The target is a GNAT-family acetyltransferase from Actinobaculum suis, possibly just one domain of it: MPNNSNGITVVPYHPRYKKDFQELNKAWITEMFTMEPQDYVDLENFENLLDQGGQIFFALDAAPAPASANEAAPAPANGVSTVHAATTGTGTAEIPGTVLACCMIAPMADGDWEIMKFAARGMASGRGAGSACLQACLDYARDCRVDRVINVSNRKCAAAIHIYRKFGFEEIPVDKEKFPFERGDIAFELQL

The starting design is a 64-residue minibinder: MIDLDRISEDDIERIIEFRDENGRIEYFVFYRRGDFTIVRQIRSDDPRVRERIRRLMRRLAREQ

This is the structural model for those sequences.
Amino acid sequence: MPNNSNGITVVPYHPRYKKDFQELNKAWITEMFTMEPQDYVDLENFENLLDQGGQIFFALDAAPAPASANEAAPAPANGVSTVHAATTGTGTAEIPGTVLACCMIAPMADGDWEIMKFAARGMASGRGAGSACLQACLDYARDCRVDRVINVSNRKCAAAIHIYRKFGFEEIPVDKEKFPFERGDIAFELQL
Amino acid sequence: MIDLDRISEDDIERIIEFRDENGRIEYFVFYRRGDFTIVRQIRSDDPRVRERIRRLMRRLAREQ
Repeated sequence: MPNNSNGITVVPYHPRYKKDFQELNKAWITEMFTMEPQDYVDLENFENLLDQGGQIFFALDAAPAPASANEAAPAPANGVSTVHAATTGTGTAEIPGTVLACCMIAPMADGDWEIMKFAARGMASGRGAGSACLQACLDYARDCRVDRVINVSNRKCAAAIHIYRKFGFEEIPVDKEKFPFERGDIAFELQL
Repeated sequence: MIDLDRISEDDIERIIEFRDENGRIEYFVFYRRGDFTIVRQIRSDDPRVRERIRRLMRRLAREQ
């Protein structure tokens, strides 16, 4: 019985994915635009947003089911400080797969949440990896009781815009004071 | 914190339980969403939440 006919598994952030997050986003920004000062802040300091309750989801290619806790690696040896040894091999750290896409969702000061740093290898040529990350972000936002999700993008990002509209996002005016990126020329909202 | 009431139990494929170094229990819930699987993390000290998750884990084990 196929449980995942596409072979895509979406996982939450783990430090092992930090470079994937940075590299996937630098790739589309530098291909289509120029890195802005806020991009460096976002990609080098995103952990602050995670500490505030944000999350990043990653779509992995062809990930098998992970080992259960009952089937996990052996417990650390007694007589060694178990604090640092006991955290080795945490849940998502053992899920194999190539990162195809990522998407970040984070709280803003006014109570809105923002979809940001939405990147995928081949966003337009759909295995649905980008859509999978966006769906996971929206599921997360609903669980956090978020009322409204905002995204600011650029009209050149046609595949991402298509995905936002498919998910029911509606276009709104860009608020340049709230979202000061020079490249931001189209904005979307989704009421949750 | 995942809301298990937003996920049909028939879409839950697997749940993995881990204990961290402080004895806290984490669960990783694997659920189907369209054509893909999403993994969400639950960390809860509430015994009622843990019992609900363990009941789901027993049901899944019987269905294999």

The binder lays its third strand alongside a target strand, with its T37 and V39 making backbone hydrogen bonds to the target's I8 and V10. Binder F36 and I38 pack between that strand and a target helix, where binder R33 forms a salt bridge with D139, and binder R6 and R40 do so with D143. To one side, binder F18, F28 and F30 rest against the target's G91, T92 and I95.

Every structure here, and every verdict on binding, comes from computation rather than measurement.

## Trial 1: E13Q/E17V/Y31F/T37G

Does E13Q/E17V/Y31F/T37G weaken or strengthen binding to the target? It is predicted to weaken it greatly, and no reliable pose emerges. Binder E13 and E17 had no stable contacts, but Y31 hydrogen-bonded to target D139, and T37 to target N4. Removing both hydroxyls and putting flexible glycine in the pairing strand could be costly, though no single mutation can be blamed.

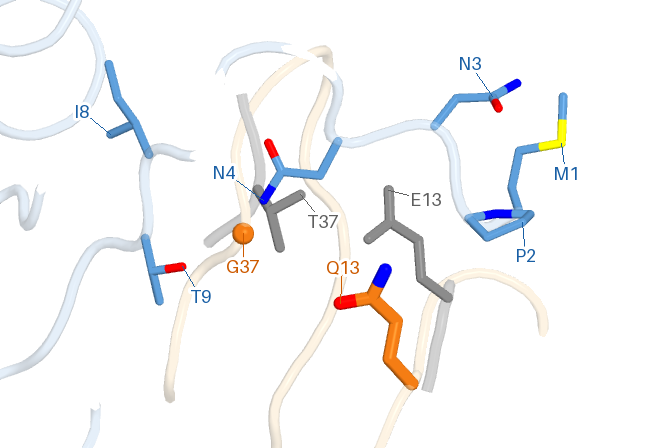
T37G and E13Q near target M1 to N4, I8 and T9, with old side chains gray, new ones orange and target residues blue. Only one of the repeated predictions is pictured each time, with dashes for its possible hydrogen bonds; only those that persist from model to model count as bonds in the text.

## Trial 2: T37S

Does the T37S variant outperform the running best, still the starting design, at binding? No, it is predicted to underperform, and its pose is uncertain. Serine keeps a hydroxyl that could reach target N4 but lacks threonine's strand-favoring branch. That may matter in this sequence, although there are no dependable new contacts to check.

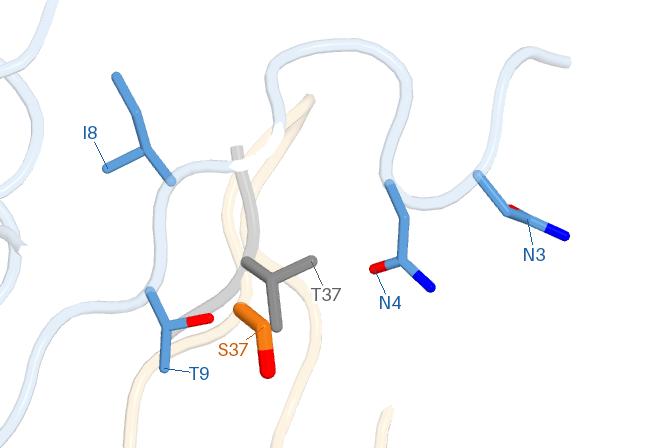
T37S beside target N3, N4, I8 and T9.

## Trial 3: F28Y

Could F28Y cost the binder some of its grip on the target? No, the predicted grip stays about as before. Phenylalanine lay against target G91 and T92, while tyrosine only grazes T92 and A93. The pose shifts and binder R6 loses its salt bridge to target D143, with little net effect. The starting design stays.

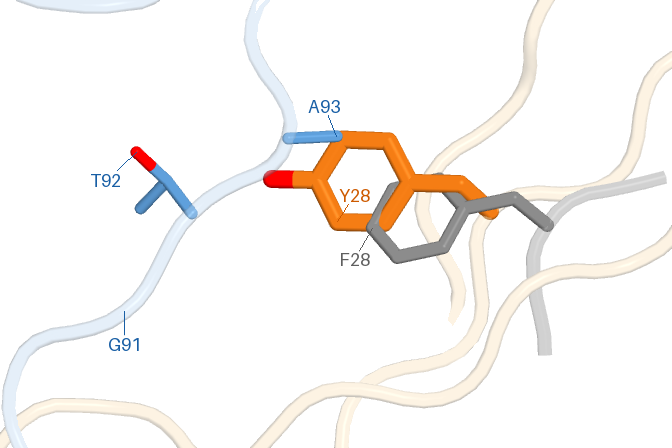
F28Y beside target G91, T92 and A93.

## Trial 4: R14W/F18Q/V39Y/R40M

Does R14W/F18Q/V39Y/R40M weaken or strengthen binding? The prediction is much weaker binding, with no trustworthy pose. Binder R14 only brushed the target, F18 touched target G91, and V39 sat against target V11. Methionine cannot reproduce the salt bridge from binder R40 to target D143, and tyrosine may crowd the paired strands, but these effects cannot be separated.

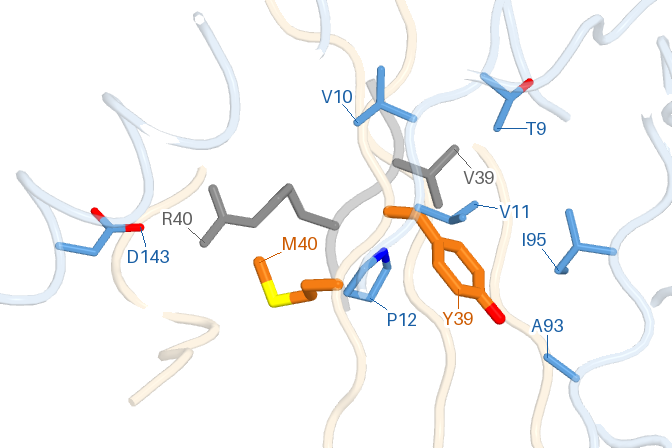
V39Y and R40M with target T9 to P12, A93, I95 and D143.

## Trial 5: F28M

Does the F28M variant bind better than the running best? Yes, it is predicted to outperform it. As the pose shifts, binder position 28 trades target G91 and T92 for A93 and I95, and binder V39 also reaches I95. A flexible, nonpolar chain probably fits these small aliphatic residues better than a rigid ring does. F28M is carried forward.

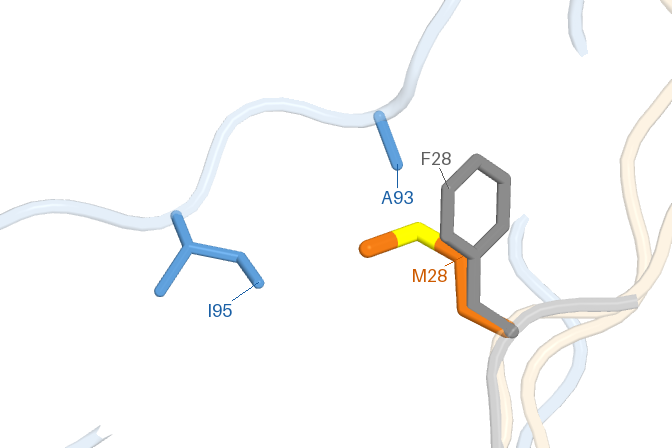
F28M beside target A93 and I95, with the old binder laid onto the new pose.

## Trial 6: I38V

Could I38V loosen the binder's grip? No, the modelled grip tightens. Isoleucine pressed against target V10, Q135 and A136, whereas valine just brushes V10. In the adjusted pose, binder F36 gains target N6 and G128 and binder T37 regains target T9, although binder Y31 loses its hydrogen bond to target D139. The smaller side chain may let its neighbors settle more comfortably. I38V joins F28M in the running best.

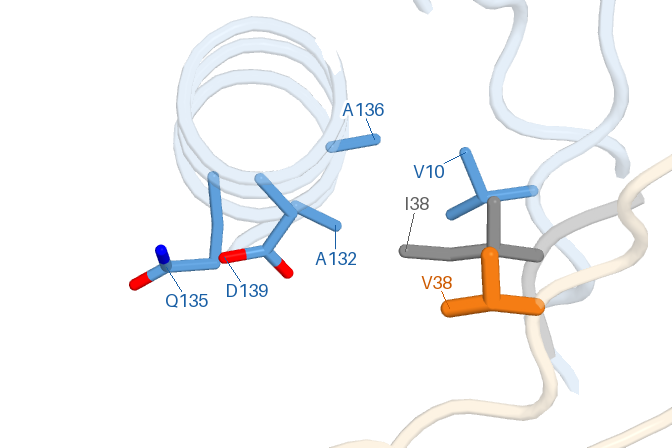
I38V with target V10, A132, Q135, A136 and D139.

## Trial 7: E13R

Does E13R weaken or strengthen binding? It weakens it, by prediction. The binder's glutamate lightly touched target M1, P2 and N4, while arginine holds no stable contact, and binder R40 slips off target Y140. A positive charge may be less welcome near the target's amino terminus, but such faint contacts make this a tentative explanation.

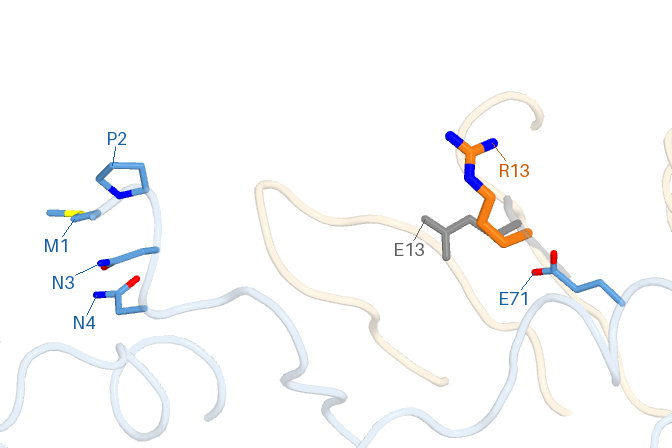
E13R with target M1 to N4 and E71.

## Trial 8: M28Y

Does the M28Y variant outperform the running best? No, its computed binding is poorer. In the running best, methionine spans target T92, A93 and I95, but tyrosine keeps only T92. This agrees with the earlier trials at this position: the two aromatic residues performed alike, and the pliable methionine seems to suit the surface better than either.

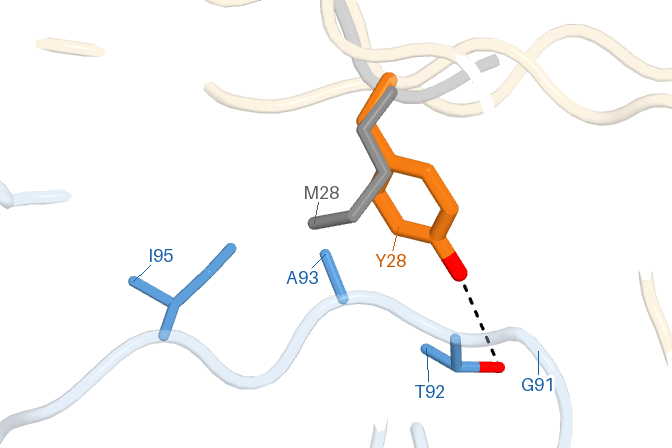
M28Y beside target G91, T92, A93 and I95.

## Trial 9: R6K/I16V/F30Q/T37S

Could R6K/I16V/F30Q/T37S cost the binder some grip? No, the predicted grip tightens greatly, and all four mutations are carried forward. Binder K6 gives up arginine's salt bridge to target D143, but also its closeness to the like-charged target R145. Binder V16 grazes target V83, and binder Q30 drops phenylalanine's contact with target I95. Binder S37 preserves the strand pairing and the hydrogen bond to target N4.

In the shifted pose, binder F36 adds target V10 and Q135, and binder M28 reaches target V80. Better seating of F36 may contribute, but no one mutation earns the credit. T37S alone hurt the starting design, so its effect may depend on the surrounding sequence.

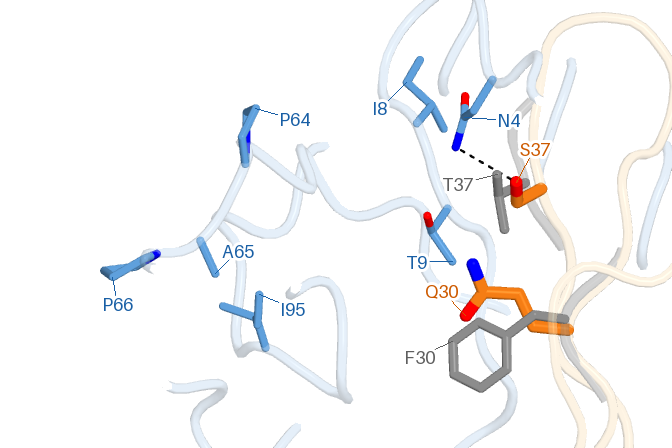
T37S and F30Q with target N4, I8, T9, P64 to P66 and I95.

## Trial 10: I25P

Does I25P weaken or strengthen binding? It is expected to weaken it. Neither side chain has a stable target contact, and binder D35 even gains a backbone hydrogen bond to target N6, so the contacts do not explain the loss. Proline lacks a backbone NH and may disturb the binder's second strand.

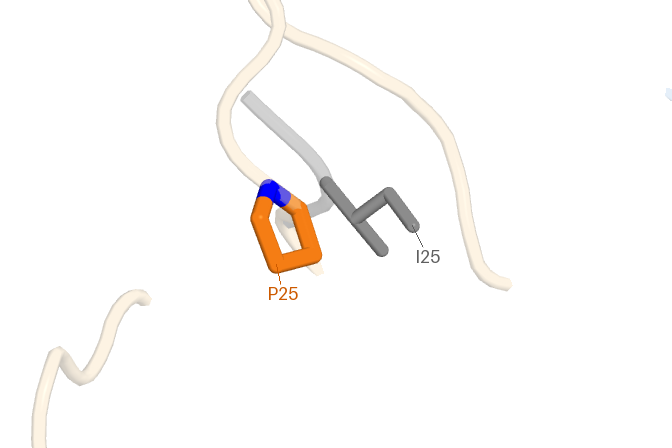
I25P, with no target residue close enough to be drawn.

## Trial 11: F36I

Does the F36I variant bind better than the running best? No, it is predicted to fall far short. Phenylalanine bridged the target's strand, at I8 and V10, and its helix, at A132 and Q135. Isoleucine reaches only target N6 and I8. It is still hydrophobic, but apparently too short to span the groove, and new contacts between binder D35 and target N6 do not compensate.

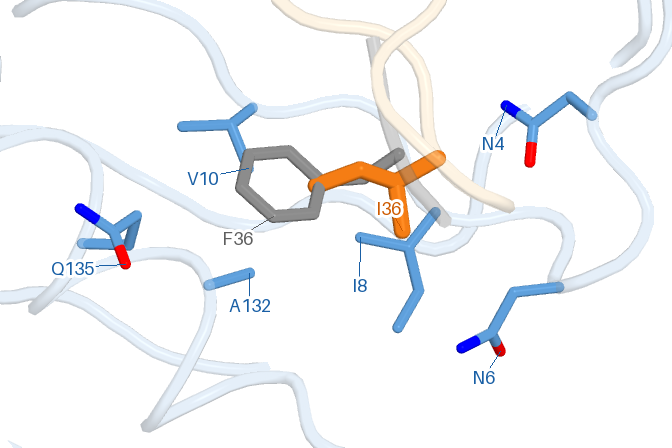
F36I with target N4, N6, I8, V10, A132 and Q135.

## Trial 12: F18E

Could F18E cost the binder some of its grip? Yes, the modelled grip loosens. The ring rested on target G79, while glutamate moves to target T92 and A93 and hydrogen-bonds to the A93 backbone. Binder M28 leaves target V80 for P12. Placing a charge against this uncharged patch may cost more in lost water contacts than the hydrogen bond repays.

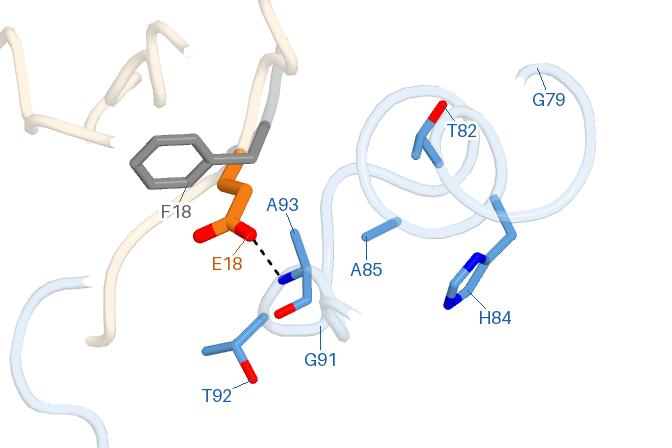
F18E with target G79, T82, H84, A85 and G91 to A93.

## Trial 13: I2T

Does I2T weaken or strengthen binding? It weakens it sharply in the prediction. Isoleucine only skimmed target D143, and threonine makes no lasting contact. The pose changes, however, with binder R40 losing target F57 and binder V39 losing target P12. Isoleucine may help support the binder's own structure, since its direct contact seems too small to explain the drop.

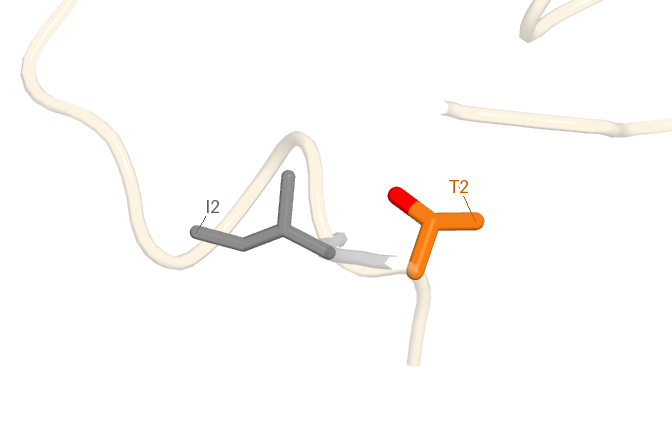
I2T, with the old binder laid onto the new pose and no target residue close enough to be drawn.

## Trial 14: R32Y

Does the R32Y variant outperform the running best? No, it is predicted to do much worse. Arginine brushed target M1 and N3, and tyrosine brushes only N3. The pose shifts, taking binder M28 from target V80 to A93. These modest changes do not account for so large a loss.

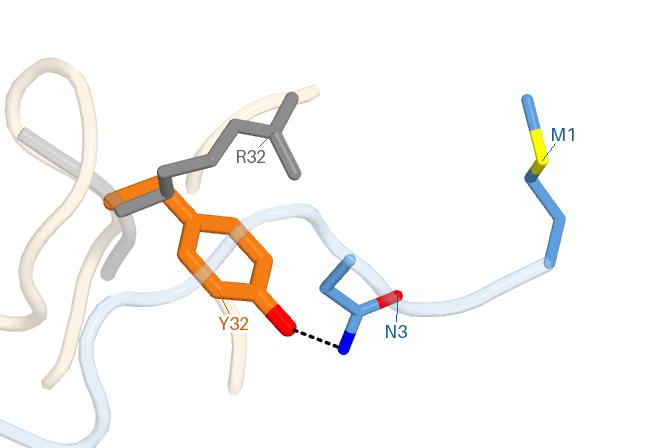
R32Y beside target M1 and N3.

## Trial 15: R40N

Could R40N loosen the binder's grip? Yes, the predicted loss is large. Arginine did two jobs, lying against target F57 and Y140 while forming a salt bridge with target D143. Short, neutral asparagine does neither, which suggests that this site needs reach, positive charge or both.

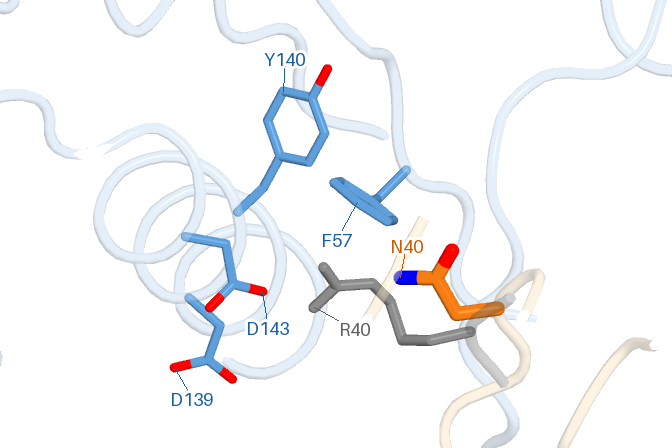
R40N with target F57, D139, Y140 and D143.

## Trial 16: R40F

Does R40F weaken or strengthen binding? Computed binding is far weaker, and no convincing pose is found. A ring might seem a good partner for target F57 and Y140, but it cannot pair with the charge on target D143. Together with R40N, this suggests that hydrophobic bulk cannot replace arginine's long chain and charged tip.

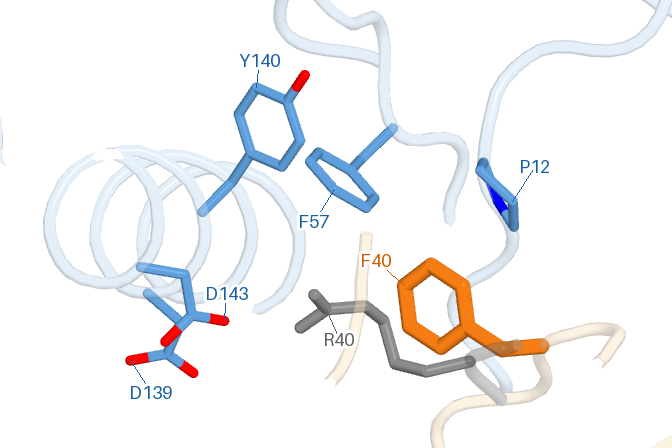
R40F with target P12, F57, D139, Y140 and D143.

## Trial 17: R43K

Does the R43K variant outperform the running best? No, they are predicted to perform alike, and R43 stays. This binder loop position has no stable target contact with either side chain, and the charge is conserved. Binder M28 loses target V80 here too, so that contact alone is unlikely to explain the earlier losses.

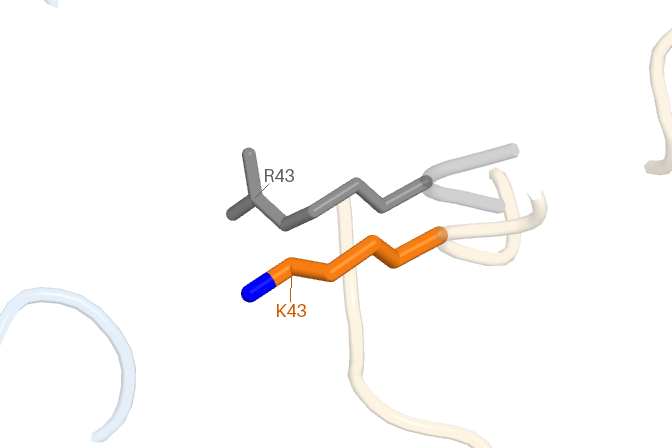
R43K, with no target residue close enough to be drawn.

## Trial 18: I15W/F18L/R32I/R33G

Could I15W/F18L/R32I/R33G cost the binder some of its grip? Yes, the predicted grip loosens greatly, and the pose becomes unreliable. Binder I15 had no stable contact, F18 rested on target G79, and R32 brushed target M1 and N3. Glycine removes binder R33's contact with target Q135 and its salt bridge to D139. That is a plausible cause, but any of the four mutations could contribute.

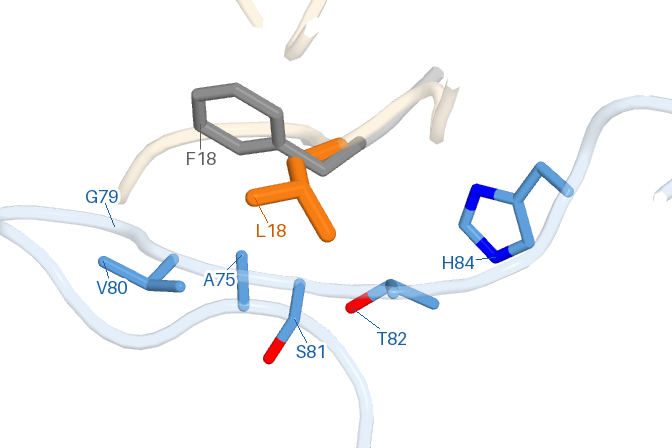
F18L near target A75, G79 to T82 and H84, with the variant laid onto the earlier design's pose.

## The overall best

The best design comes from trial 9 and carries R6K/I16V/F28M/F30Q/T37S/I38V. It is predicted to bind far better than the starting design, with a confidently modelled interface.

Its sequence is: MIDLDKISEDDIERIVEFRDENGRIEYMVQYRRGDFSVVRQIRSDDPRVRERIRRLMRRLAREQ

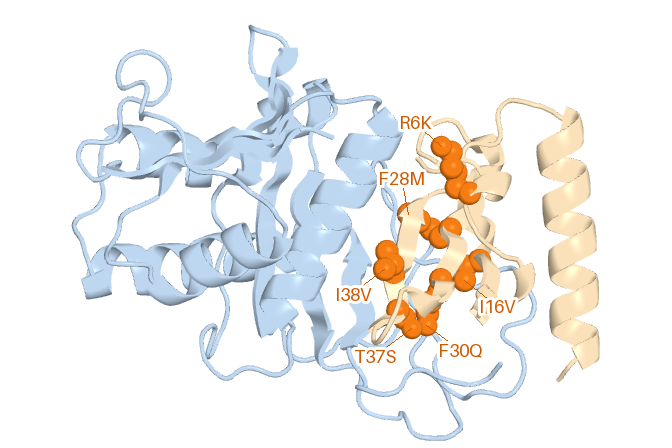
The whole final complex, with the target pale blue, the binder pale orange and the side chains that differ from the start as orange spheres.

## What this target wants

The predictions favor a binder whose third strand pairs with the target's I8 and V10 through positions 37 and 39. Binder position 37 offers a hydroxyl to target N4, with serine succeeding only alongside other mutations. Between the target's strand and helix, phenylalanine is favored over isoleucine at binder position 36, and valine over isoleucine at 38.

Arginine is strongly favored at binder position 40, where it meets target F57, Y140 and D143. Binder R33 supplies another salt bridge, to target D139, though it was never changed alone. At the edge of the interface, the predictions prefer flexible methionine to an aromatic ring at binder position 28, and phenylalanine to glutamate at 18.

They argue against a shorter side chain at binder position 36, a neutral one at 40, and proline at 25. They also favor keeping binder I2, E13 and R32, where the substitutions tried lowered predicted binding even though these residues hardly touch the target.